The target is a VOC domain-containing protein, or possibly one domain of it. The site is made mostly of loops, with a few strand residues and a helical lysine, and the binder is a nanobody.

Target sequence: MAFVRYLVFDVEKSVKFYTSLLGFELKKNFGRFAMITKDDLEIWVSGPETTGAMPMPNGDKPVPGGWNRIVVVVENINETVDRLKSEGVVFLNEVLSGVGGSQVLIEDPSGNPIEIFEWAKRS

Starting nanobody: DVQLVESGGGLVQPGGSLRLSCAASESIFSRGLAAWYRQGPGEQRELVAVILADGSTYYADSVKGRFTISRDNAKNMVYLLMSNLRPEDTAVYYCNRARREPWGQGTQVTVSS

Predicted starting complex, target first:
């Protein structure tokens, strides 16, 4: 079994963002760490004082950000974009369409990218 | 393209203060987080301070109680007020939304007697 760990600056704010705006459910909240789920995906939301955020031996401290991301599939990307913009969500680009579908990148409250995706119609 | 311009650095005595500024060419800070990073000689870039969209702040342990991050969303500016500066604060300071390109040229802070 595999899970995704997302580093965040504030666990409570992150849980609220994912559960209120992206359809996640809170599985368990330990304060500095929480587990949230959507369908078969479980995300480990890890705050700055968790083991997952401890400095590397070379002194690098893991921080939120980077380009690796989850993909949240939606039925209508344009309606989702309109809703998220009305909620003040940060967008990194405009909707891009390709052979497999349409995508756009947003940021969570800690600057982690999230991909919103709509599958292309089947012929 | 987004451009980030850091300013306000300089040479300062231990115990002194400086106020750094970051201007962005676009409204990239207005609804999201902003952050300051620093890179000392031969070191990797480290996170110094973060301000979230709702105004909440987070600081590296090495600067807590001495540095204050703030922003002015109307001017698309981010600030770092540095107080009680120490020689180990010597670094090039950068602003960014996240640890991603593009980076500005940074602003040099040197703390030396």
């Amino acid at each position: 079994m595999a899970f995704v760990r997302y580093l965040v600056f504030d666990v409570e704010k992150s849980v609220k963002f994912y559960t209120s705006l992206l359809g996640f459910e809170l599985k368990k909240n330990f304060g500095r760490f929480a587990m949230i789920t959507k369908d078969d995906l479980e995300i480990w939301v890890s705050g700055p004082e968790t083991t997952g955020a401890m400095p590397m031996p070379n002194g690098d401290k893991p921080v939120p950000g980077g380009w690796n991301r989850i993909v949240v599939v939606v039925e209508n990307i344009n309606e989702t974009v309109d809703r998220l913009k009305s909620e003040g969500v940060v967008f990194l680009n405009e909707v891009l369409s390709g052979v497999g579908g349409s995508q756009v990148l947003i940021e969570d409250p800690s600057g982690n990218p999230i991909e919103i995706f709509e599958w292309a119609k089947r012929s | 393209d987004v451009q980030l311009v850091e300013s306000g650095g300089g040479l300062v005595q231990p115990g002194g203060s400086l106020r750094l500024s970051c201007a962005a060419s676009e409204s990239i800070f207005s609804r999201g987080l902003a952050a300051w990073y620093r890179q000392g000689p031969g070191e990797q870039r480290e996170l110094v301070a973060v301000i979230l969209a709702d105004g909440s702040t987070y600081y590296a342990d090495s600067v807590k109680g001495r540095f204050t991050i703030s922003r002015d969303n109307a001017k698309n500016m981010v600030y770092l007020l540095m107080s009680n500066l120490r020689p180990e604060d010597t670094a090039v300071y950068y602003c960014n939304r996240a640890r991603r390109e593009p980076w500005g040229q940074g602003t040099q802070v040197t703390v030396s007697s």

Numbering runs sequentially along each chain, without an antibody scheme. All structures and binding effects here were computed, not measured, and may be mistaken.

At the start, the nanobody's framework and CDR2 met the target around F9, D10, K13 and V63, CDR1 rested on S110, and CDR3 reached G66, W67, E107 and G111. Each mutant was built on and compared with the baseline, the best design up to that point.

## Mutant 1: R99N/E101G

In CDR3, R99 grazed the target's V63, and E101 made no lasting contact. Relative to the baseline, R99N/E101G was predicted to favor complex formation, and both edits were carried forward. N99 packed against V63, while G101 stayed clear of the target. Closer packing or a more flexible loop may have helped, but neither edit was tested alone.

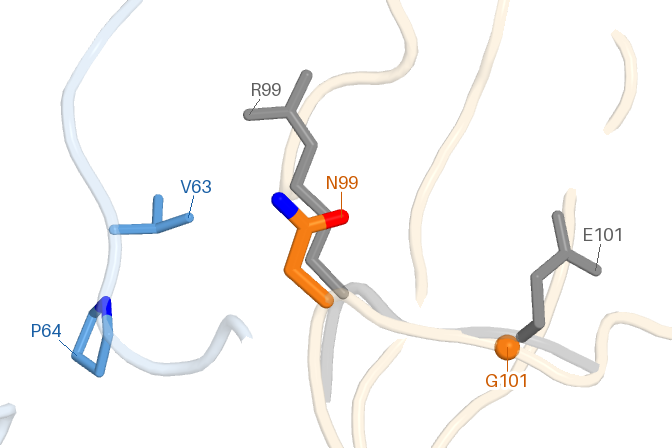
R99N/E101G near the target's V63 and P64, with old side chains in gray, new ones in orange and target residues in blue. Throughout, dashed lines are the polar contacts of just the one model drawn; a bond that most other predictions lack is treated as absent in the text.

## Mutant 2: R100L

The binder's R100 formed a salt bridge with the target's E107, hydrogen-bonded to the backbone of G66 and G111, and packed against W67. With R100L, predicted association was strongly disfavored, and the baseline stood. No reliable pose emerged. Leucine offers neither a charge nor side-chain hydrogen bonds, which probably explains the loss.

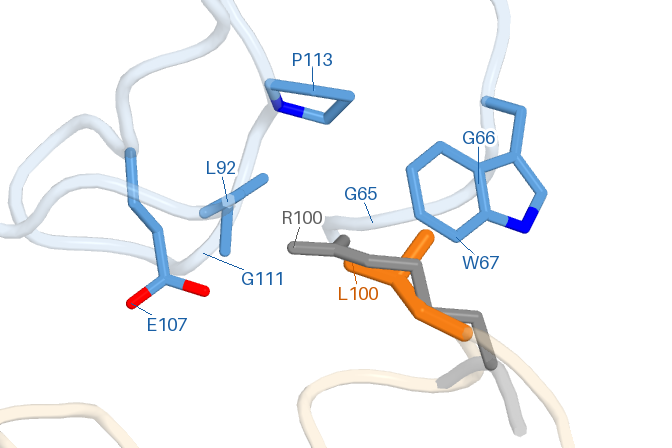
R100L beside the target's G65, G66, W67, E107 and G111.

## Mutant 3: R97H

R97, also in CDR3, made its own salt bridge to the target's E107. The computed result for R97H was a loss in binding, so arginine stayed. H97 hydrogen-bonded to E107 and packed against it, and the binder's A98 gained contacts with G66 and G111. However, L33 lost its packing on the target's F9, as did D54 on K13. A shorter, mostly neutral histidine was likely a poor substitute for the charge pair.

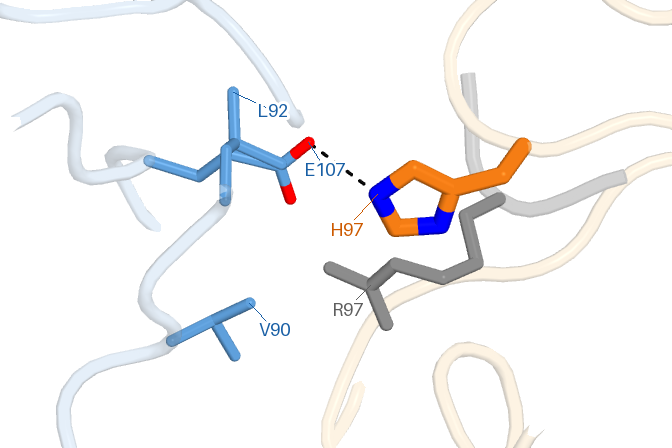
R97H with the target's V90, L92 and E107.

## Mutant 4: S56A

S56 in CDR2 hydrogen-bonded to the target's K13. In the model, S56A appeared to leave binding about the same, and it was not kept. A56 only brushed K13. The hydrogen bond seemed dispensable, perhaps because the binder's D54 already paired with that lysine.

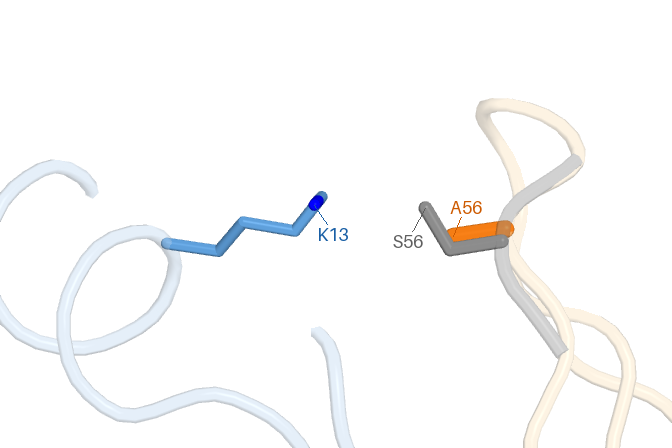
S56A next to the target's K13.

## Mutant 5: N99K

The binder's N99 packed against the target's V63. The N99K interface was predicted to bind better, and this became the baseline. K99 made only light contact with V63 and G66, so the contacts do not explain the gain.

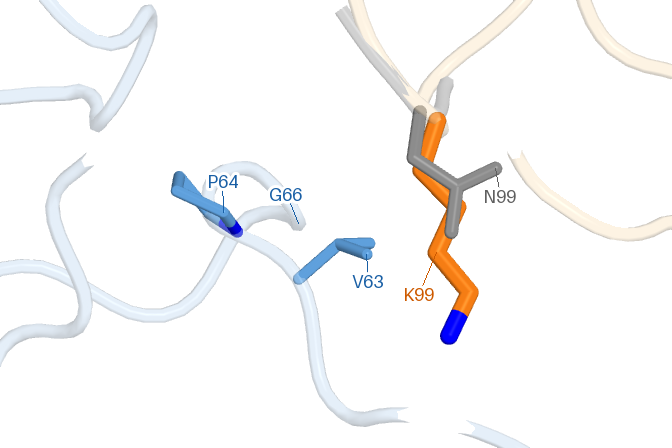
N99K near the target's V63, P64 and G66.

## Mutant 6: A98G

A98 in CDR3 just touched the target's G111. A98G seemed to favor complex formation in the prediction, and it joined the baseline. G98 had no persistent contact, and the binder's L33 lost its packing on F9. Glycine may have let CDR3 settle more comfortably: in this baseline, K99 packed against V63 and G65, and R100 also engaged G65.

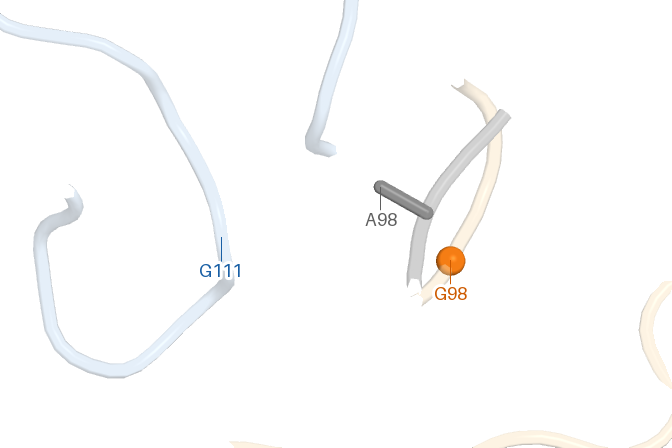
A98G beside the target's G111.

## Mutant 7: R100N

The binder's R100 now hydrogen-bonded to the backbone of G65, G66 and G111, packed against G65, G66 and W67, and paired with E107. For the binder carrying R100N, modelled association fell far below the baseline, and the edit was dropped. N100 kept the hydrogen bond to G66 and packing on G66 and W67, but lost G65, G111 and the salt bridge. Polarity without arginine's reach and charge was apparently insufficient.

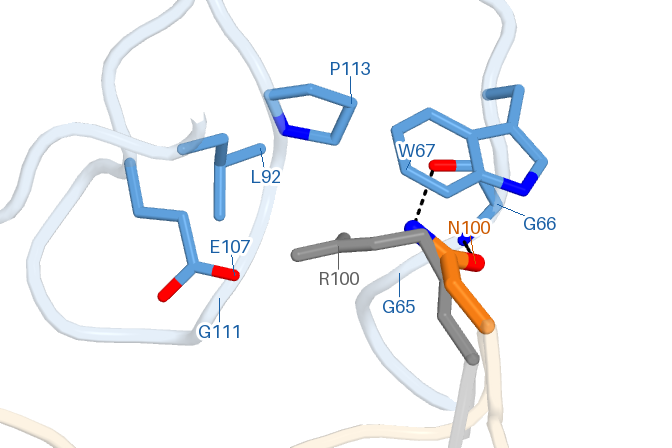
R100N among the target's G65, G66, W67, E107 and G111.

## Mutant 8: R31W/R100F

R31 in CDR1 grazed the target's V90, while R100 linked the G65–W67 loop to E107 and G111. The predicted result for R31W/R100F was a large loss, and neither edit was retained. The complex had no dependable pose. Given the earlier edits at 100, losing that arginine could be explanation enough, leaving the effect of R31W unknown.

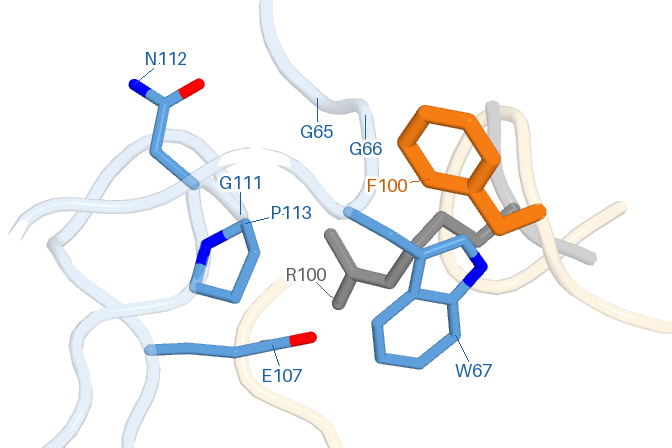
The R100F edit with the target's G65, G66, W67, E107 and G111.

## Mutant 9: Y58S/R97T

Y58 in CDR2 packed against the target's F9 and D10 and hydrogen-bonded to D10, while R97 paired with E107. Together, Y58S/R97T appeared to impair modelled binding severely, so the baseline held. The binder could not be placed with confidence. Removing contacts from separate parts of the site may have been too much, though this mutant could not apportion the blame.

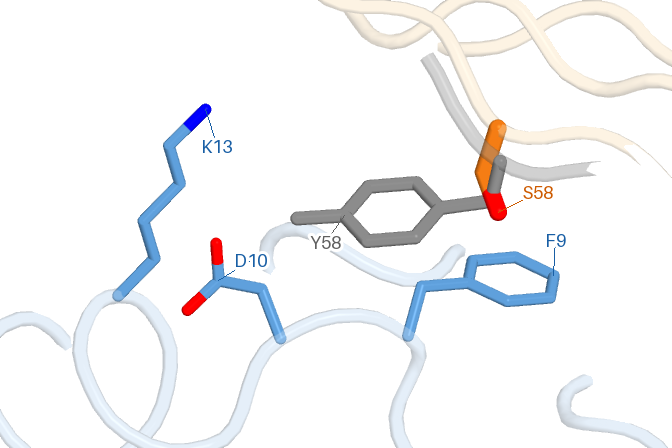
The Y58S edit near the target's F9, D10 and K13.

## Mutant 10: K99F

The binder's K99 lay against the target's V63 and G65. The K99F interface was computed to bind much worse, and lysine remained. F99 packed only on V63. The binder's G98 gained a backbone hydrogen bond to G66, but R100 lost both its hydrogen bond and its packing with G65. The ring may have disturbed how the neighboring arginine sat.

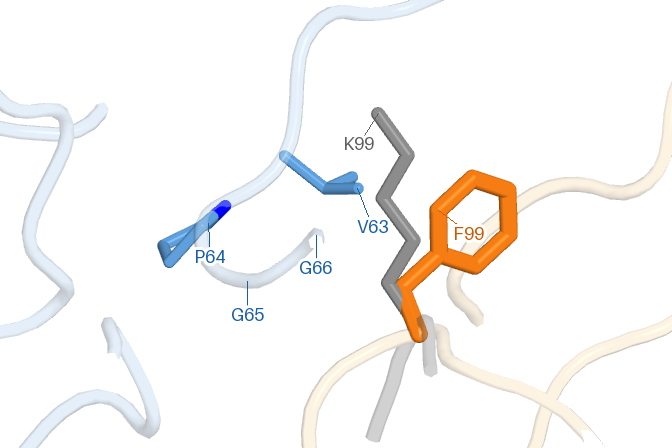
K99F alongside the target's V63, P64, G65 and G66.

## Mutant 11: K99L

Here leucine replaced the same lysine, which rested on the target's V63 and G65. K99L was predicted to strongly disfavor complex formation and was set aside. L99 packed against F9, P64 and G65, yet R100 again lost its hold on G65. Both hydrophobic edits at 99 thus seemed to buy their packing at the arginine's expense.

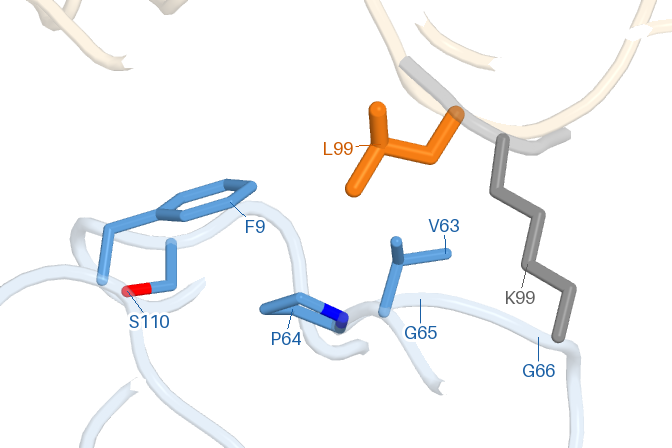
K99L with the target's F9, V63, P64, G65, G66 and S110.

## Mutant 12: Y58S

This mutant changed only Y58, which packed on the target's F9 and D10 and hydrogen-bonded to D10. Predicted association was disfavored with Y58S, and tyrosine stayed. S58 made no stable contact, the binder's S56 lost its hydrogen bond to K13, and R100 stopped packing on G65. Serine was presumably too short to stand in for the ring. The loss was milder than with Y58S/R97T, suggesting that R97T had added damage.

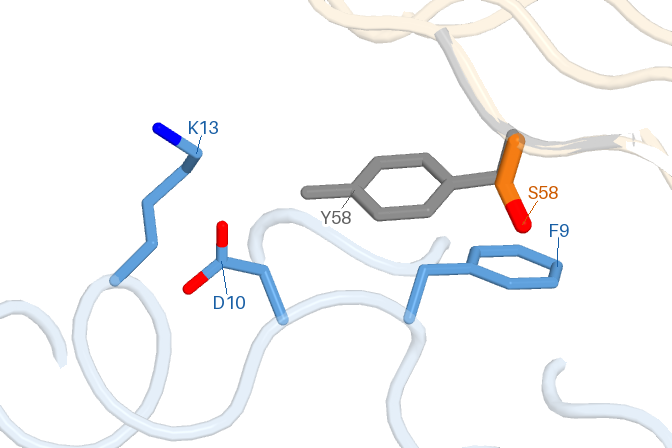
Y58S opposite the target's F9, D10 and K13.

## Mutant 13: G32P/L33F

In CDR1, G32 brushed the target's V90 and L33 packed against S110. Computed binding for G32P/L33F showed a large loss, and the pair was discarded. No convincing pose was found. Proline could have constrained the loop, or phenylalanine could have crowded the site, but the two effects were not separated.

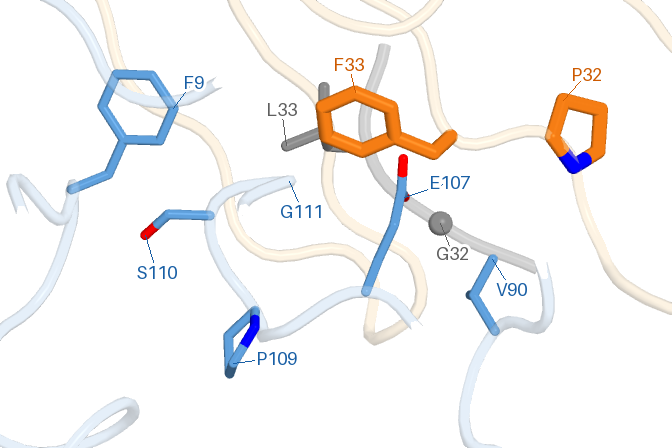
G32P/L33F near the target's F9, V90, P109, S110 and G111.

## Mutant 14: R100H

The binder's R100 spanned the target's G65–W67 loop, G111 and E107. R100H appeared to impair binding greatly in the model, leaving the baseline unchanged. H100 kept the packing along that loop and the backbone hydrogen bonds to G65 and G66. It missed G111 and E107, however, and K99 came off G65. As with asparagine, holding the loop alone seemed inadequate.

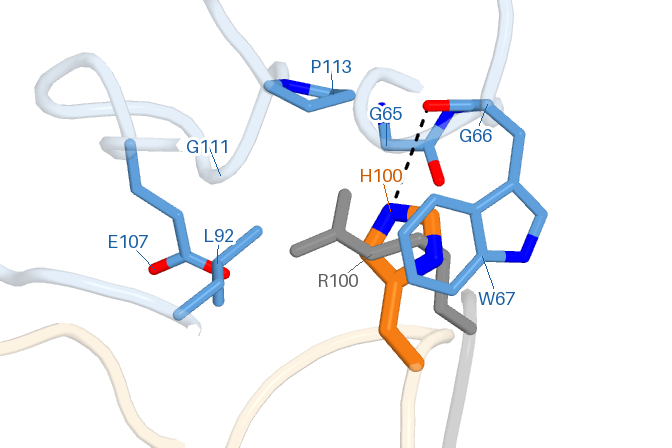
R100H among the target's G65, G66, W67, E107 and G111.

## Mutant 15: V50L

V50 in CDR2 packed against the target's F9. The V50L interface was expected to bind far worse, so valine was retained. L50 still packed against F9, and the contacts offer no explanation. The larger side chain may simply have fitted badly.

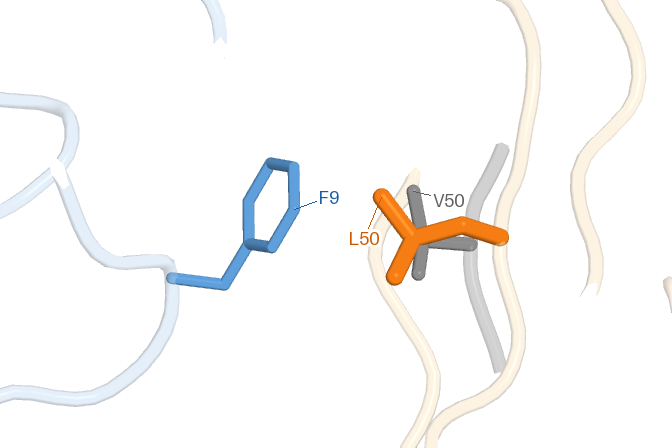
V50L against the target's F9.

## Mutant 16: L33G

The binder's L33 rested on the target's S110. Relative to the baseline, L33G was predicted to disfavor complex formation sharply, and it was not adopted. G33 had no steady contact. Although G98 gained a backbone hydrogen bond to G66, D54 lost its packing on K13, K99 its packing on G65, and R100 its hydrogen bond to G65. These scattered changes suggest that leucine helped seat the whole binder.

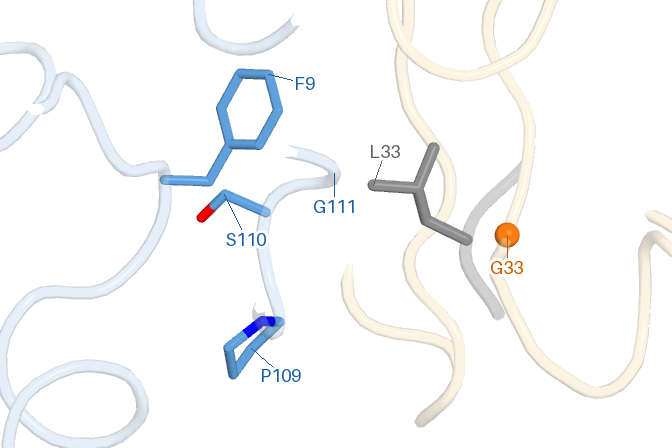
L33G with the target's F9, P109, S110 and G111.

## What the target wants

The best design was mutant 6, which differed from the start by A98G/R99K/E101G, all in CDR3. It was predicted to bind far better than the starting nanobody, with a confidently modelled interface.

Final nanobody: DVQLVESGGGLVQPGGSLRLSCAASESIFSRGLAAWYRQGPGEQRELVAVILADGSTYYADSVKGRFTISRDNAKNMVYLLMSNLRPEDTAVYYCNRGKRGPWGQGTQVTVSS

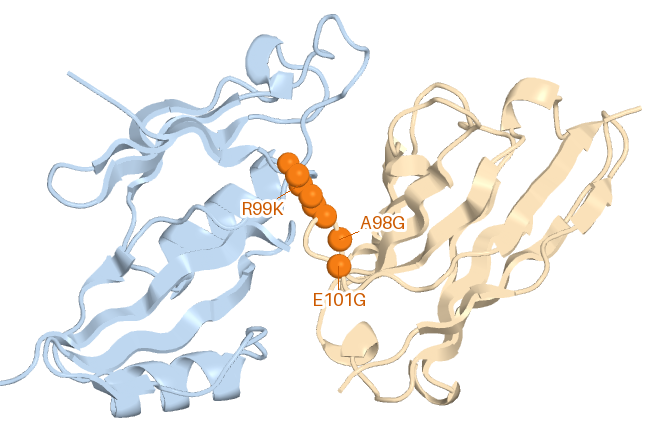
The final complex, with the target in pale blue, the binder in pale orange and side chains that differ from the start as orange spheres.

Above all, the predictions favored arginine at binder position 100, where its length, charge and hydrogen-bond donors joined the target's G65–W67 loop to G111 and E107. Every mutant that replaced it fared far worse. They also favored arginine at 97, paired with E107, and lysine at 99, lying against V63 and G65. Glycine suited 98, while the glycine at 101 was never assessed separately.

Around the target's F9 and D10, they favored tyrosine at binder position 58 and valine at 50, with leucine at 33 resting on S110. The binder's L47 on F9 and V63, and its D54 salt bridge to K13, persisted but were never edited. Position 56 accepted either serine or alanine.

The predictions argued against giving up either salt bridge to E107, putting phenylalanine or leucine at 99, enlarging V50 to leucine, combining G32P with L33F, or stripping away the side chains of L33 or Y58.